Engineer: The target is a PPC domain-containing protein, possibly just one domain of it: MNMEAISGQFQCYPLRLHPGQEIYSSLLKFVRSNHLTSAFILTCVGSVTKAHLRMTNTEATKHYEGHFEIVSLVGTLSGGEKGHLHICLSNERGEVIGGHVMGDLIVYTTAEVMIGSCKISLSPDQWIQKQDMTN

The starting design is an 82-residue minibinder: SAEEAERREIGAMAKEWAEEAAQAVQEADDSGDPDRLRDALEDAEDDYKSILRALKTIKIDDPAFLRDIERRLRRVERRLAQ

The predicted pose of the binder on its target:
């Protein structure tokens, strides 16, 4: 793999979601509406009543209903066209389930999310990079 | 019970959110900007649909509020169709 380091300006956006909102689509809409690039999740705390997940090494997906605490929600949102998110949820017994988010993350009380964005900024006087712009 | 208190709190949050959505539409309407109004109506439609989802999923027993949100949603959808 041939990689060259490219840096950009980091910005952080706090977002609070309300009961009944669906987290996956809401985060993508937020990223698109604010024209964020290279967006990703810094942290998320909250609870959900529903989740639609795909487990590792299977094409089957599962729908969960109940009261779940969000133990972790991580991944990329990029420019808001599609996210790649993994979640861990705990139930009232402290059992943890997790997987690839397909959608239907329905907020129970709240979900507080810190979204990061890294905008690439190159000036004529800066680093003339040889990296292929189409990568 | 603890569950009843939680449902009541969530219901109160939903009512506050519904009023915020209506206020945002009113402010956009008052601006005279048709693009701003359309954006606010679309946001309110999403908000009311989410509130309905919350009421059903959490099984909040508030029929007057449910009817109010359904009425608000129909009104917003009608305005968006114009």
């Amino acid at each position: 793999m041939n990689m060259e380091a490219i840096s950009g300006q980091f910005q952080c956006y706090p977002l609070r979601l309300h009961p009944g909102q669906e987290i996956y689509s809401s985060l993508l809409k937020f990223v698109r509406s604010n024209h964020l690039t290279s967006a990703f999740i810094l942290t998320c705390v909250g609870s959900v009543t529903k989740a639609h997940l795909r487990m590792t090494n299977t094409e089957a997906t599962k729908h969960y209903e109940g009261h779940f605490e969000i133990v972790s929600l991580v991944g990329t949102l990029s420019g808001g066209e599609k996210g790649h998110l993994h979640i861990c949820l705990s139930n009232e017994r402290g059992e943890v389930i997790g997987g690839h988010v397909m959608g239907d993350l329905i907020v129970y009380t709240t979900a507080e999310v810190m979204i990061g964005s890294c905008k690439i900024s190159l000036s004529p006087d800066q680093w003339i990079q040889k990296q292929d712009m189409t990568n | 019970s603890a569950e009843e208190a939680e449902r009541r709190e969530i219901g109160a949050m939903a009512k506050e959110w519904a009023e915020e959505a209506a206020q945002a539409v009113q402010e956009a309407d008052d601006s005279g900007d048709p693009d701003r109004l359309r954006d606010a109506l679309e946001d309110a439609e999403d908000d009311y649909k989410s509130i309905l989802r919350a009421l059903k999923t959490i099984k909040i027993d508030d029929p007057a509020f449910l009817r109010d949100i359904e009425r608000r949603l129909r009104r917003v959808e009608r305005r968006l169709a114009q």

How does it sit on the target?

Analyst: All structures and binding effects here are computed predictions, with no experimental measurements behind them. Two binder helices lie mainly against target loops. On helix 1, Glu6 rests on the target's Tyr108, Ile10 on its Pro19 and Thr109, Met13 on its Pro19, and Trp17 on its His18 and Gln21.

On helix 2, Asp43 and Asp46 form salt bridges with target Lys29. Binder Ser50, Arg53 and Ala54 cover the target loop from Pro19 to Gln21, while binder Thr57 and Ile58 meet target Thr49 and Tyr108, respectively.

Engineer: Call the best design at any point the parent. How does the binder replacement Asp46→Tyr compare with it?

Analyst: It is predicted to bind more weakly. Asp46 on helix 2 pairs its negative charge with target Lys29, which a neutral tyrosine cannot do. Losing that salt bridge is a plausible cause, but the design cannot be placed reliably on the target.

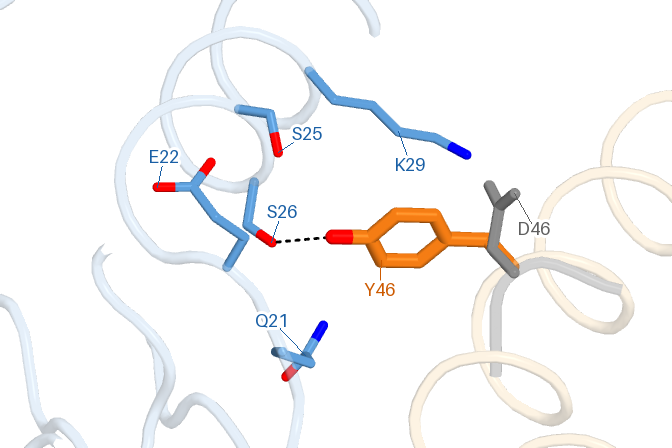
Asp46→Tyr, with the old side chain in gray, the new one in orange, and target residues including Ser25, Ser26 and Lys29 in blue. Dashes in these pictures mark polar contacts in a single prediction; only those that persist from model to model count as bonds in the text.

Engineer: True or false: Arg53→Met would favor binding.

Analyst: False; predicted binding is about the same. Arg53 on helix 2 hydrogen-bonds to the backbone of target Gly20 and lies against target Ile106. Methionine loses the bond but touches both residues, so its long nonpolar chain may compensate. The parent keeps arginine.

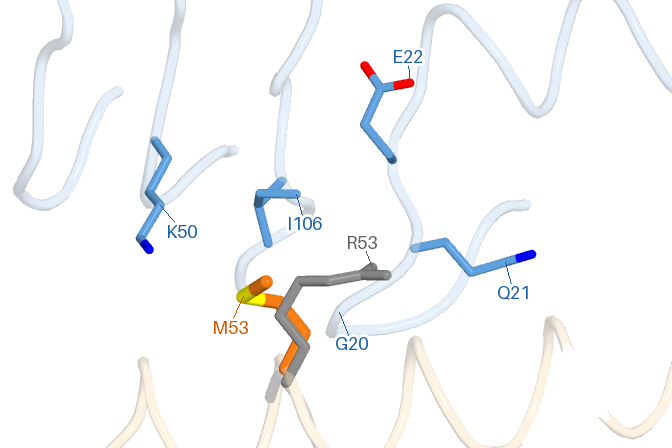
Arg53→Met beside target Gly20, Gln21 and Ile106.

Engineer: Any binding benefit from Asp46→His?

Analyst: None; it is a predicted liability, and no dependable pose emerges. Histidine is mostly uncharged at neutral pH, making it a poor partner for target Lys29. Since tyrosine also does worse here, the negative charge probably matters, although both rings add bulk too. Asp46 stays.

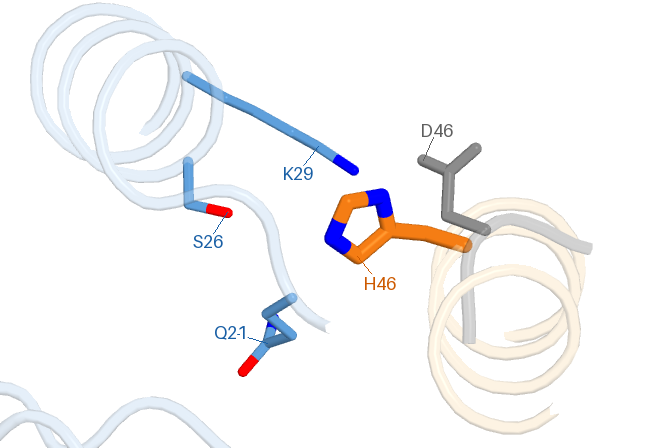
Asp46→His near target Gln21, Ser26 and Lys29.

Engineer: Is binding diminished with Ala54→Asp?

Analyst: Yes, it is predicted to be. Alanine's methyl group on helix 2 sits against target Pro19. The new design's placement is uncertain, but burying a charge against a nonpolar ring would be costly, because aspartate must shed water without an obvious partner. Ala54 stays.

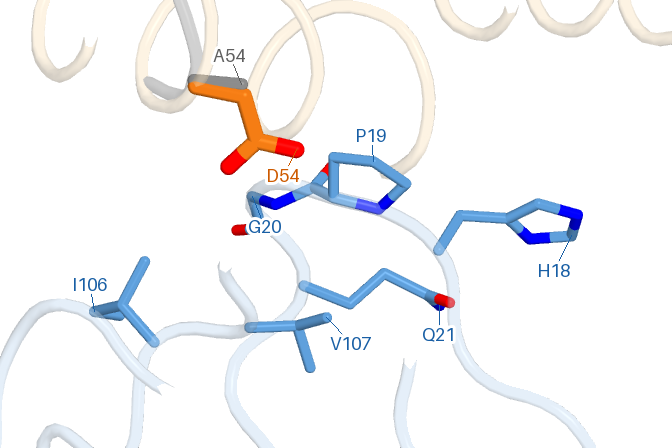
Ala54→Asp overlaid on the parent's pose, with target Pro19, Gly20 and Ile106.

Engineer: Can you tell me whether Trp17→His improves or worsens binding?

Analyst: It improves predicted binding. Both rings reach from helix 1 to target His18 and Gln21, and elsewhere binder Ile58 loosens its contact with target Tyr108. A smaller, more polar ring may suit those polar neighbors, though the contacts alone do not explain the gain. His17 is carried forward.

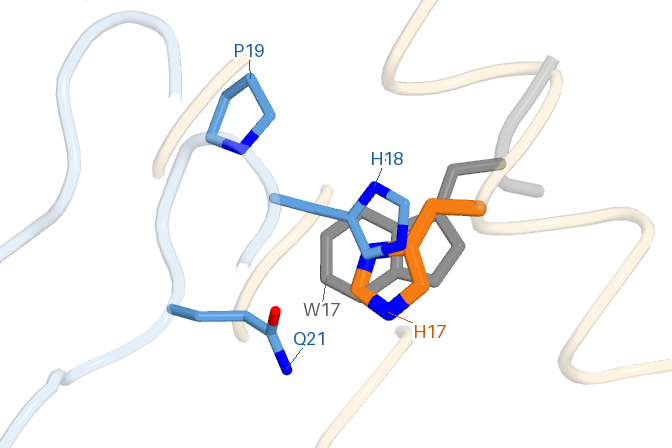
Trp17→His beside target His18, Pro19 and Gln21.

Engineer: Describe how His17→Tyr binds compared with this parent.

Analyst: It is expected to bind about as well. Tyrosine still lies against target His18 and Gln21 and adds a hydrogen bond to the latter, while binder Thr57 picks up contact with target Thr49. The extra bond may merely replace one to water. His17 stays.

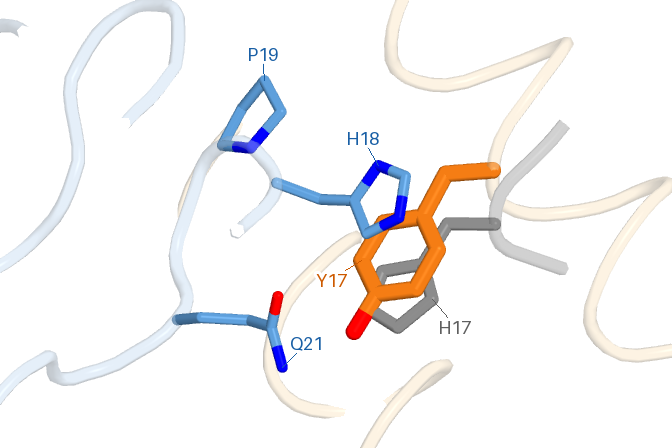
His17→Tyr with target His18, Pro19 and Gln21.

Engineer: True or false: His17→Ala would favor binding.

Analyst: False; it is predicted to disfavor binding strongly, and the design has no trustworthy pose. A methyl group probably cannot cover target His18 and Gln21 as the ring does, so the earlier gain is unlikely to mean that smaller is always better. Histidine remains.

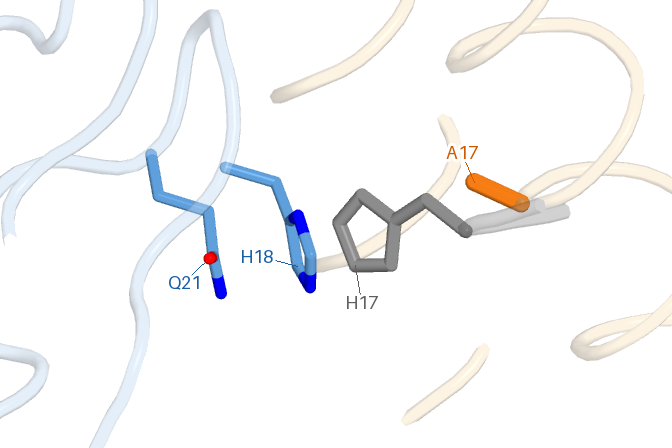
His17→Ala beside target His18 and Gln21.

Engineer: Any binding benefit from Ala54→Ile?

Analyst: No predicted benefit, and no harm. Isoleucine keeps alanine's contact with target Pro19 and extends to target Gly20 and Tyr108, while binder Thr57 settles against target Thr49. The site seems to tolerate nonpolar bulk better than aspartate's charge, without rewarding it. The parent keeps Ala54.

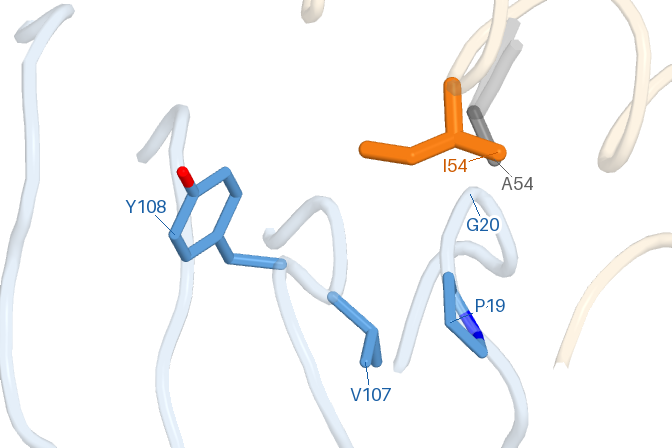
Ala54→Ile among target Pro19, Gly20, Val107 and Tyr108.

Engineer: Is binding diminished with Asp47→Ala?

Analyst: No, computed binding is undiminished. Asp47 on helix 2 only grazes target Gln21, and alanine makes no lasting contact. Binder Thr57 and Ile58 gain contact with target Thr49 and Tyr108, to no net effect. Unlike its neighbor Asp46, this aspartate looks dispensable, though the parent retains it.

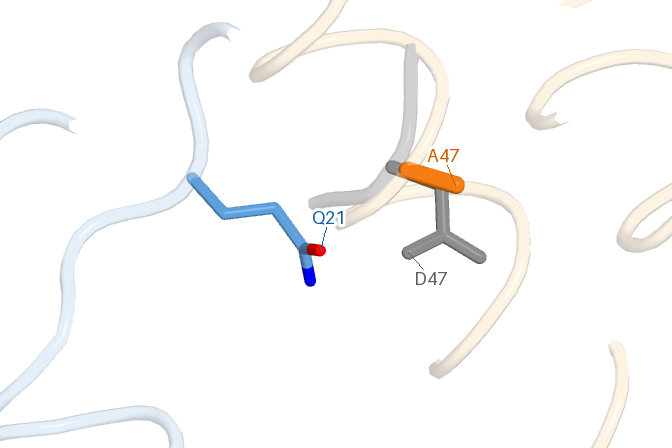
Asp47→Ala near target Gln21.

Engineer: Does Ile58→Phe improve or worsen binding?

Analyst: It worsens predicted binding. Ile58 on helix 2 just brushes target Tyr108, whereas phenylalanine presses against both that residue and target Thr49. However, binder Ser50 loses contact with target Gly20. The larger ring may gain its local contacts by shifting how the helix sits. Ile58 stays.

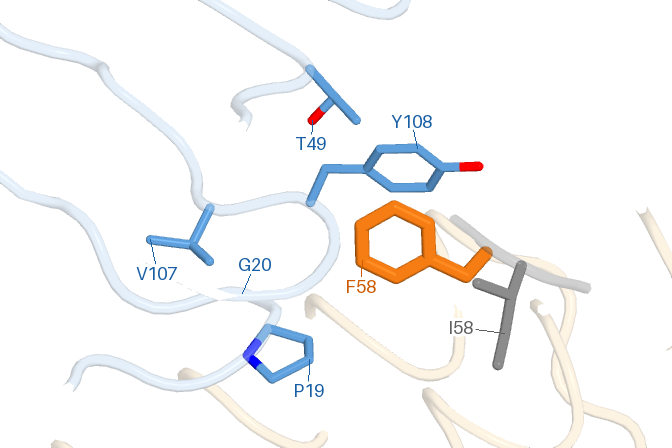
Ile58→Phe with target Gly20, Thr49 and Tyr108.

Engineer: How does the Ile10→Leu design bind relative to the parent?

Analyst: More weakly, by prediction. Ile10 on helix 1 touches target Pro19, Tyr108 and Thr109, bridging two loops, and leucine lets go of Pro19. Binder Glu6 also loses target Tyr108, and binder Ser50 loses target Gly20. Leucine and isoleucine are the same size, so the branching pattern probably matters. Ile10 stays.

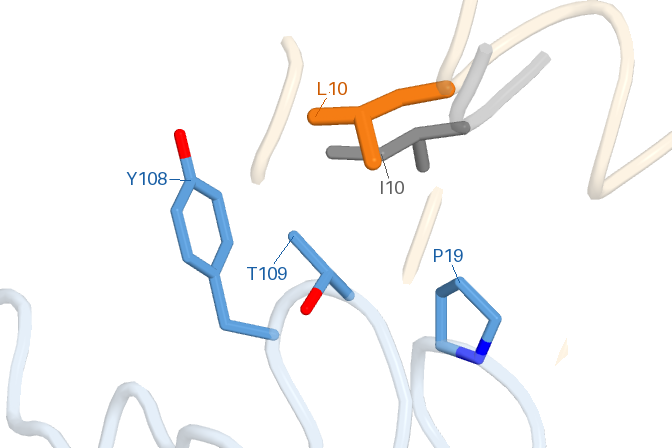
Ile10→Leu beside target Pro19, Tyr108 and Thr109.

Engineer: True or false: Met13→Ser would favor binding.

Analyst: True, as modelled. Met13 on helix 1 lies against target Pro19 and Thr110. Serine keeps the Pro19 contact and hydrogen-bonds to target His18, including through the backbone, while binder Glu16 comes to rest on that histidine. A small hydroxyl-bearing side chain may let the helix fit this loop more closely. Ser13 joins His17 in the parent.

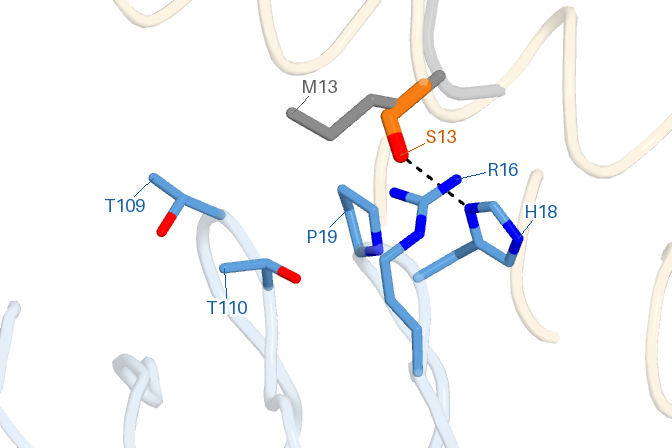
Met13→Ser with target Arg16, His18, Pro19 and Thr110.

Engineer: Any binding benefit from His17→Val?

Analyst: None; it is a large predicted liability. Valine touches target His18 but no longer reaches target Gln21. That histidine also loses its backbone hydrogen bond with binder Ser13, its contact with binder Glu16 and its hydrogen bond with binder Glu20. The short, branched side chain appears to unsettle the whole patch. His17 stays.

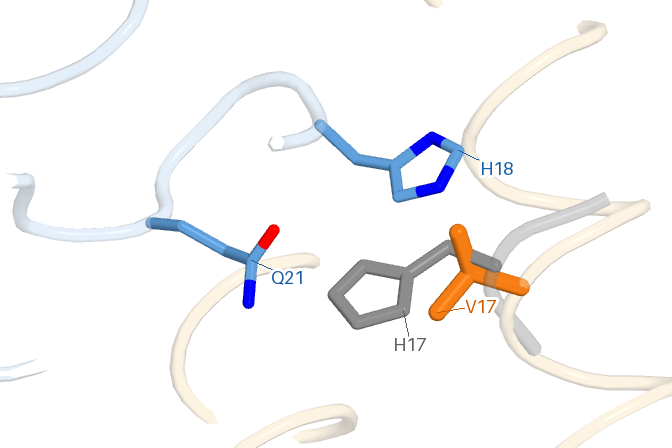
His17→Val beside target His18 and Gln21.

Engineer: Is binding diminished with Thr57→Tyr?

Analyst: No; it is predicted to be enhanced. In the parent, Thr57 on helix 2 hardly reaches target Thr49. Tyrosine lies against target Thr49, His67 and Tyr108 and hydrogen-bonds to His67. Its long ring and polar tip seem to span a gap that threonine leaves open. Tyr57 is carried forward.

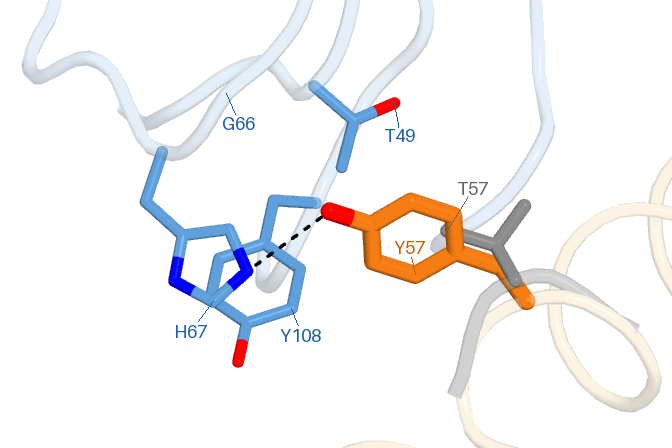
Thr57→Tyr among target Thr49, Gly66, His67 and Tyr108.

Engineer: Can you tell me whether Ser50→Ala improves or worsens binding?

Analyst: Neither; the prediction looks neutral. Either side chain on helix 2 rests against target Gly20 and Gln21, suggesting that serine contributes a compact shape and its hydroxyl adds little. Ser50 stays.

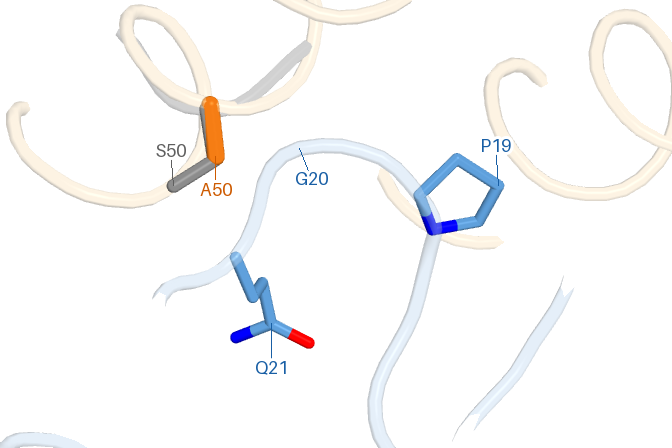
Ser50→Ala beside target Pro19, Gly20 and Gln21.

Engineer: Describe how His17→Asn binds compared with the parent.

Analyst: It is expected to bind more weakly. Asparagine keeps the contact with target His18 but loses target Gln21. It can mimic some of histidine's hydrogen bonding, so polarity alone seems insufficient without a ring's reach. His17 remains.

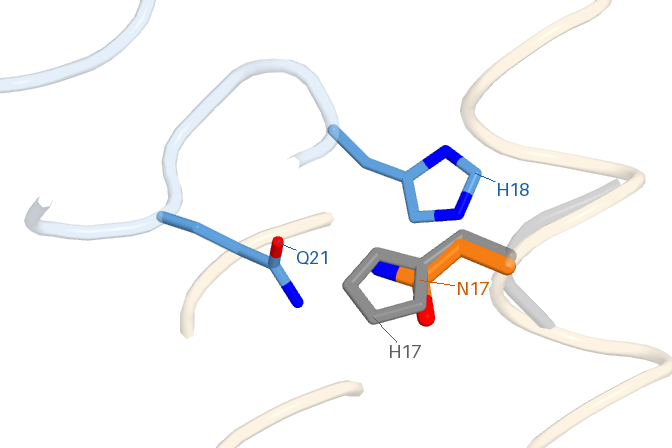
His17→Asn with target His18 and Gln21.

Engineer: True or false: Glu20→Met would favor binding.

Analyst: False; predicted binding is essentially unaffected. Glu20 on helix 1 hydrogen-bonds to target His18, which methionine only skims. That bond seems to add little, perhaps because other binder residues already hold the histidine. The parent keeps Glu20.

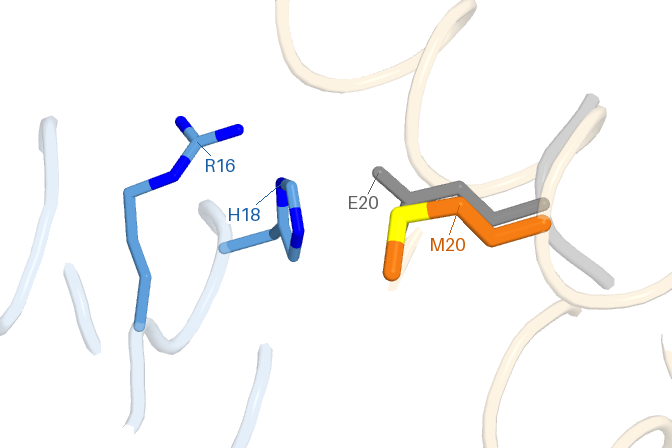
Glu20→Met near target Arg16 and His18.

Engineer: Which design is best overall?

Analyst: The one carrying Met13→Ser, Trp17→His and Thr57→Tyr: SAEEAERREIGASAKEHAEEAAQAVQEADDSGDPDRLRDALEDAEDDYKSILRALKYIKIDDPAFLRDIERRLRRVERRLAQ

It is predicted to bind far better than the starting design. Its interface is modelled with confidence and also includes a salt bridge from binder Glu16 to target Arg16.

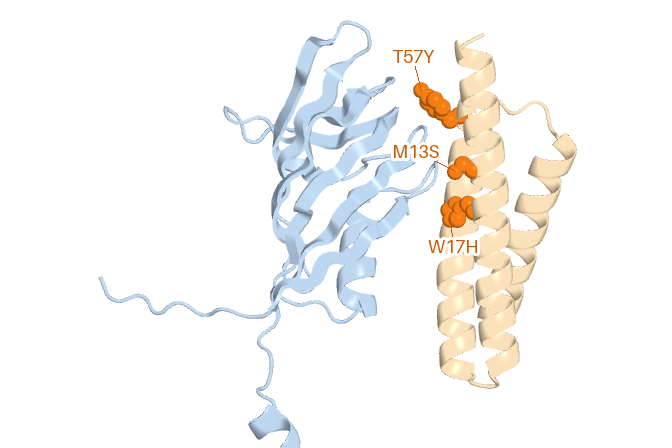
The whole final complex, with the target in pale blue, the binder in pale orange, and the side chains that differ from the start as orange spheres.

Engineer: What does this target want from a binder?

Analyst: The predictions favor a close fit around the target loop from His18 to Gln21. On binder helix 1, that means isoleucine at 10 bridging target Pro19 and Tyr108, a small hydrogen-bonding serine at 13, and a ring at 17 spanning target His18 and Gln21, preferably histidine or tyrosine.

On helix 2, they favor aspartate at 46 facing target Lys29, a nonpolar residue at 54 over target Pro19, and tyrosine at 57 reaching target Thr49, His67 and Tyr108. Binder positions 20, 47, 50 and 53 each tolerate the one replacement tried.

They argue against tyrosine or histidine at binder position 46, aspartate at 54, leucine at 10, phenylalanine at 58 and, above all, a short side chain without a ring at 17. Extra contacts alone do not guarantee better predicted binding, particularly when existing ones are lost elsewhere.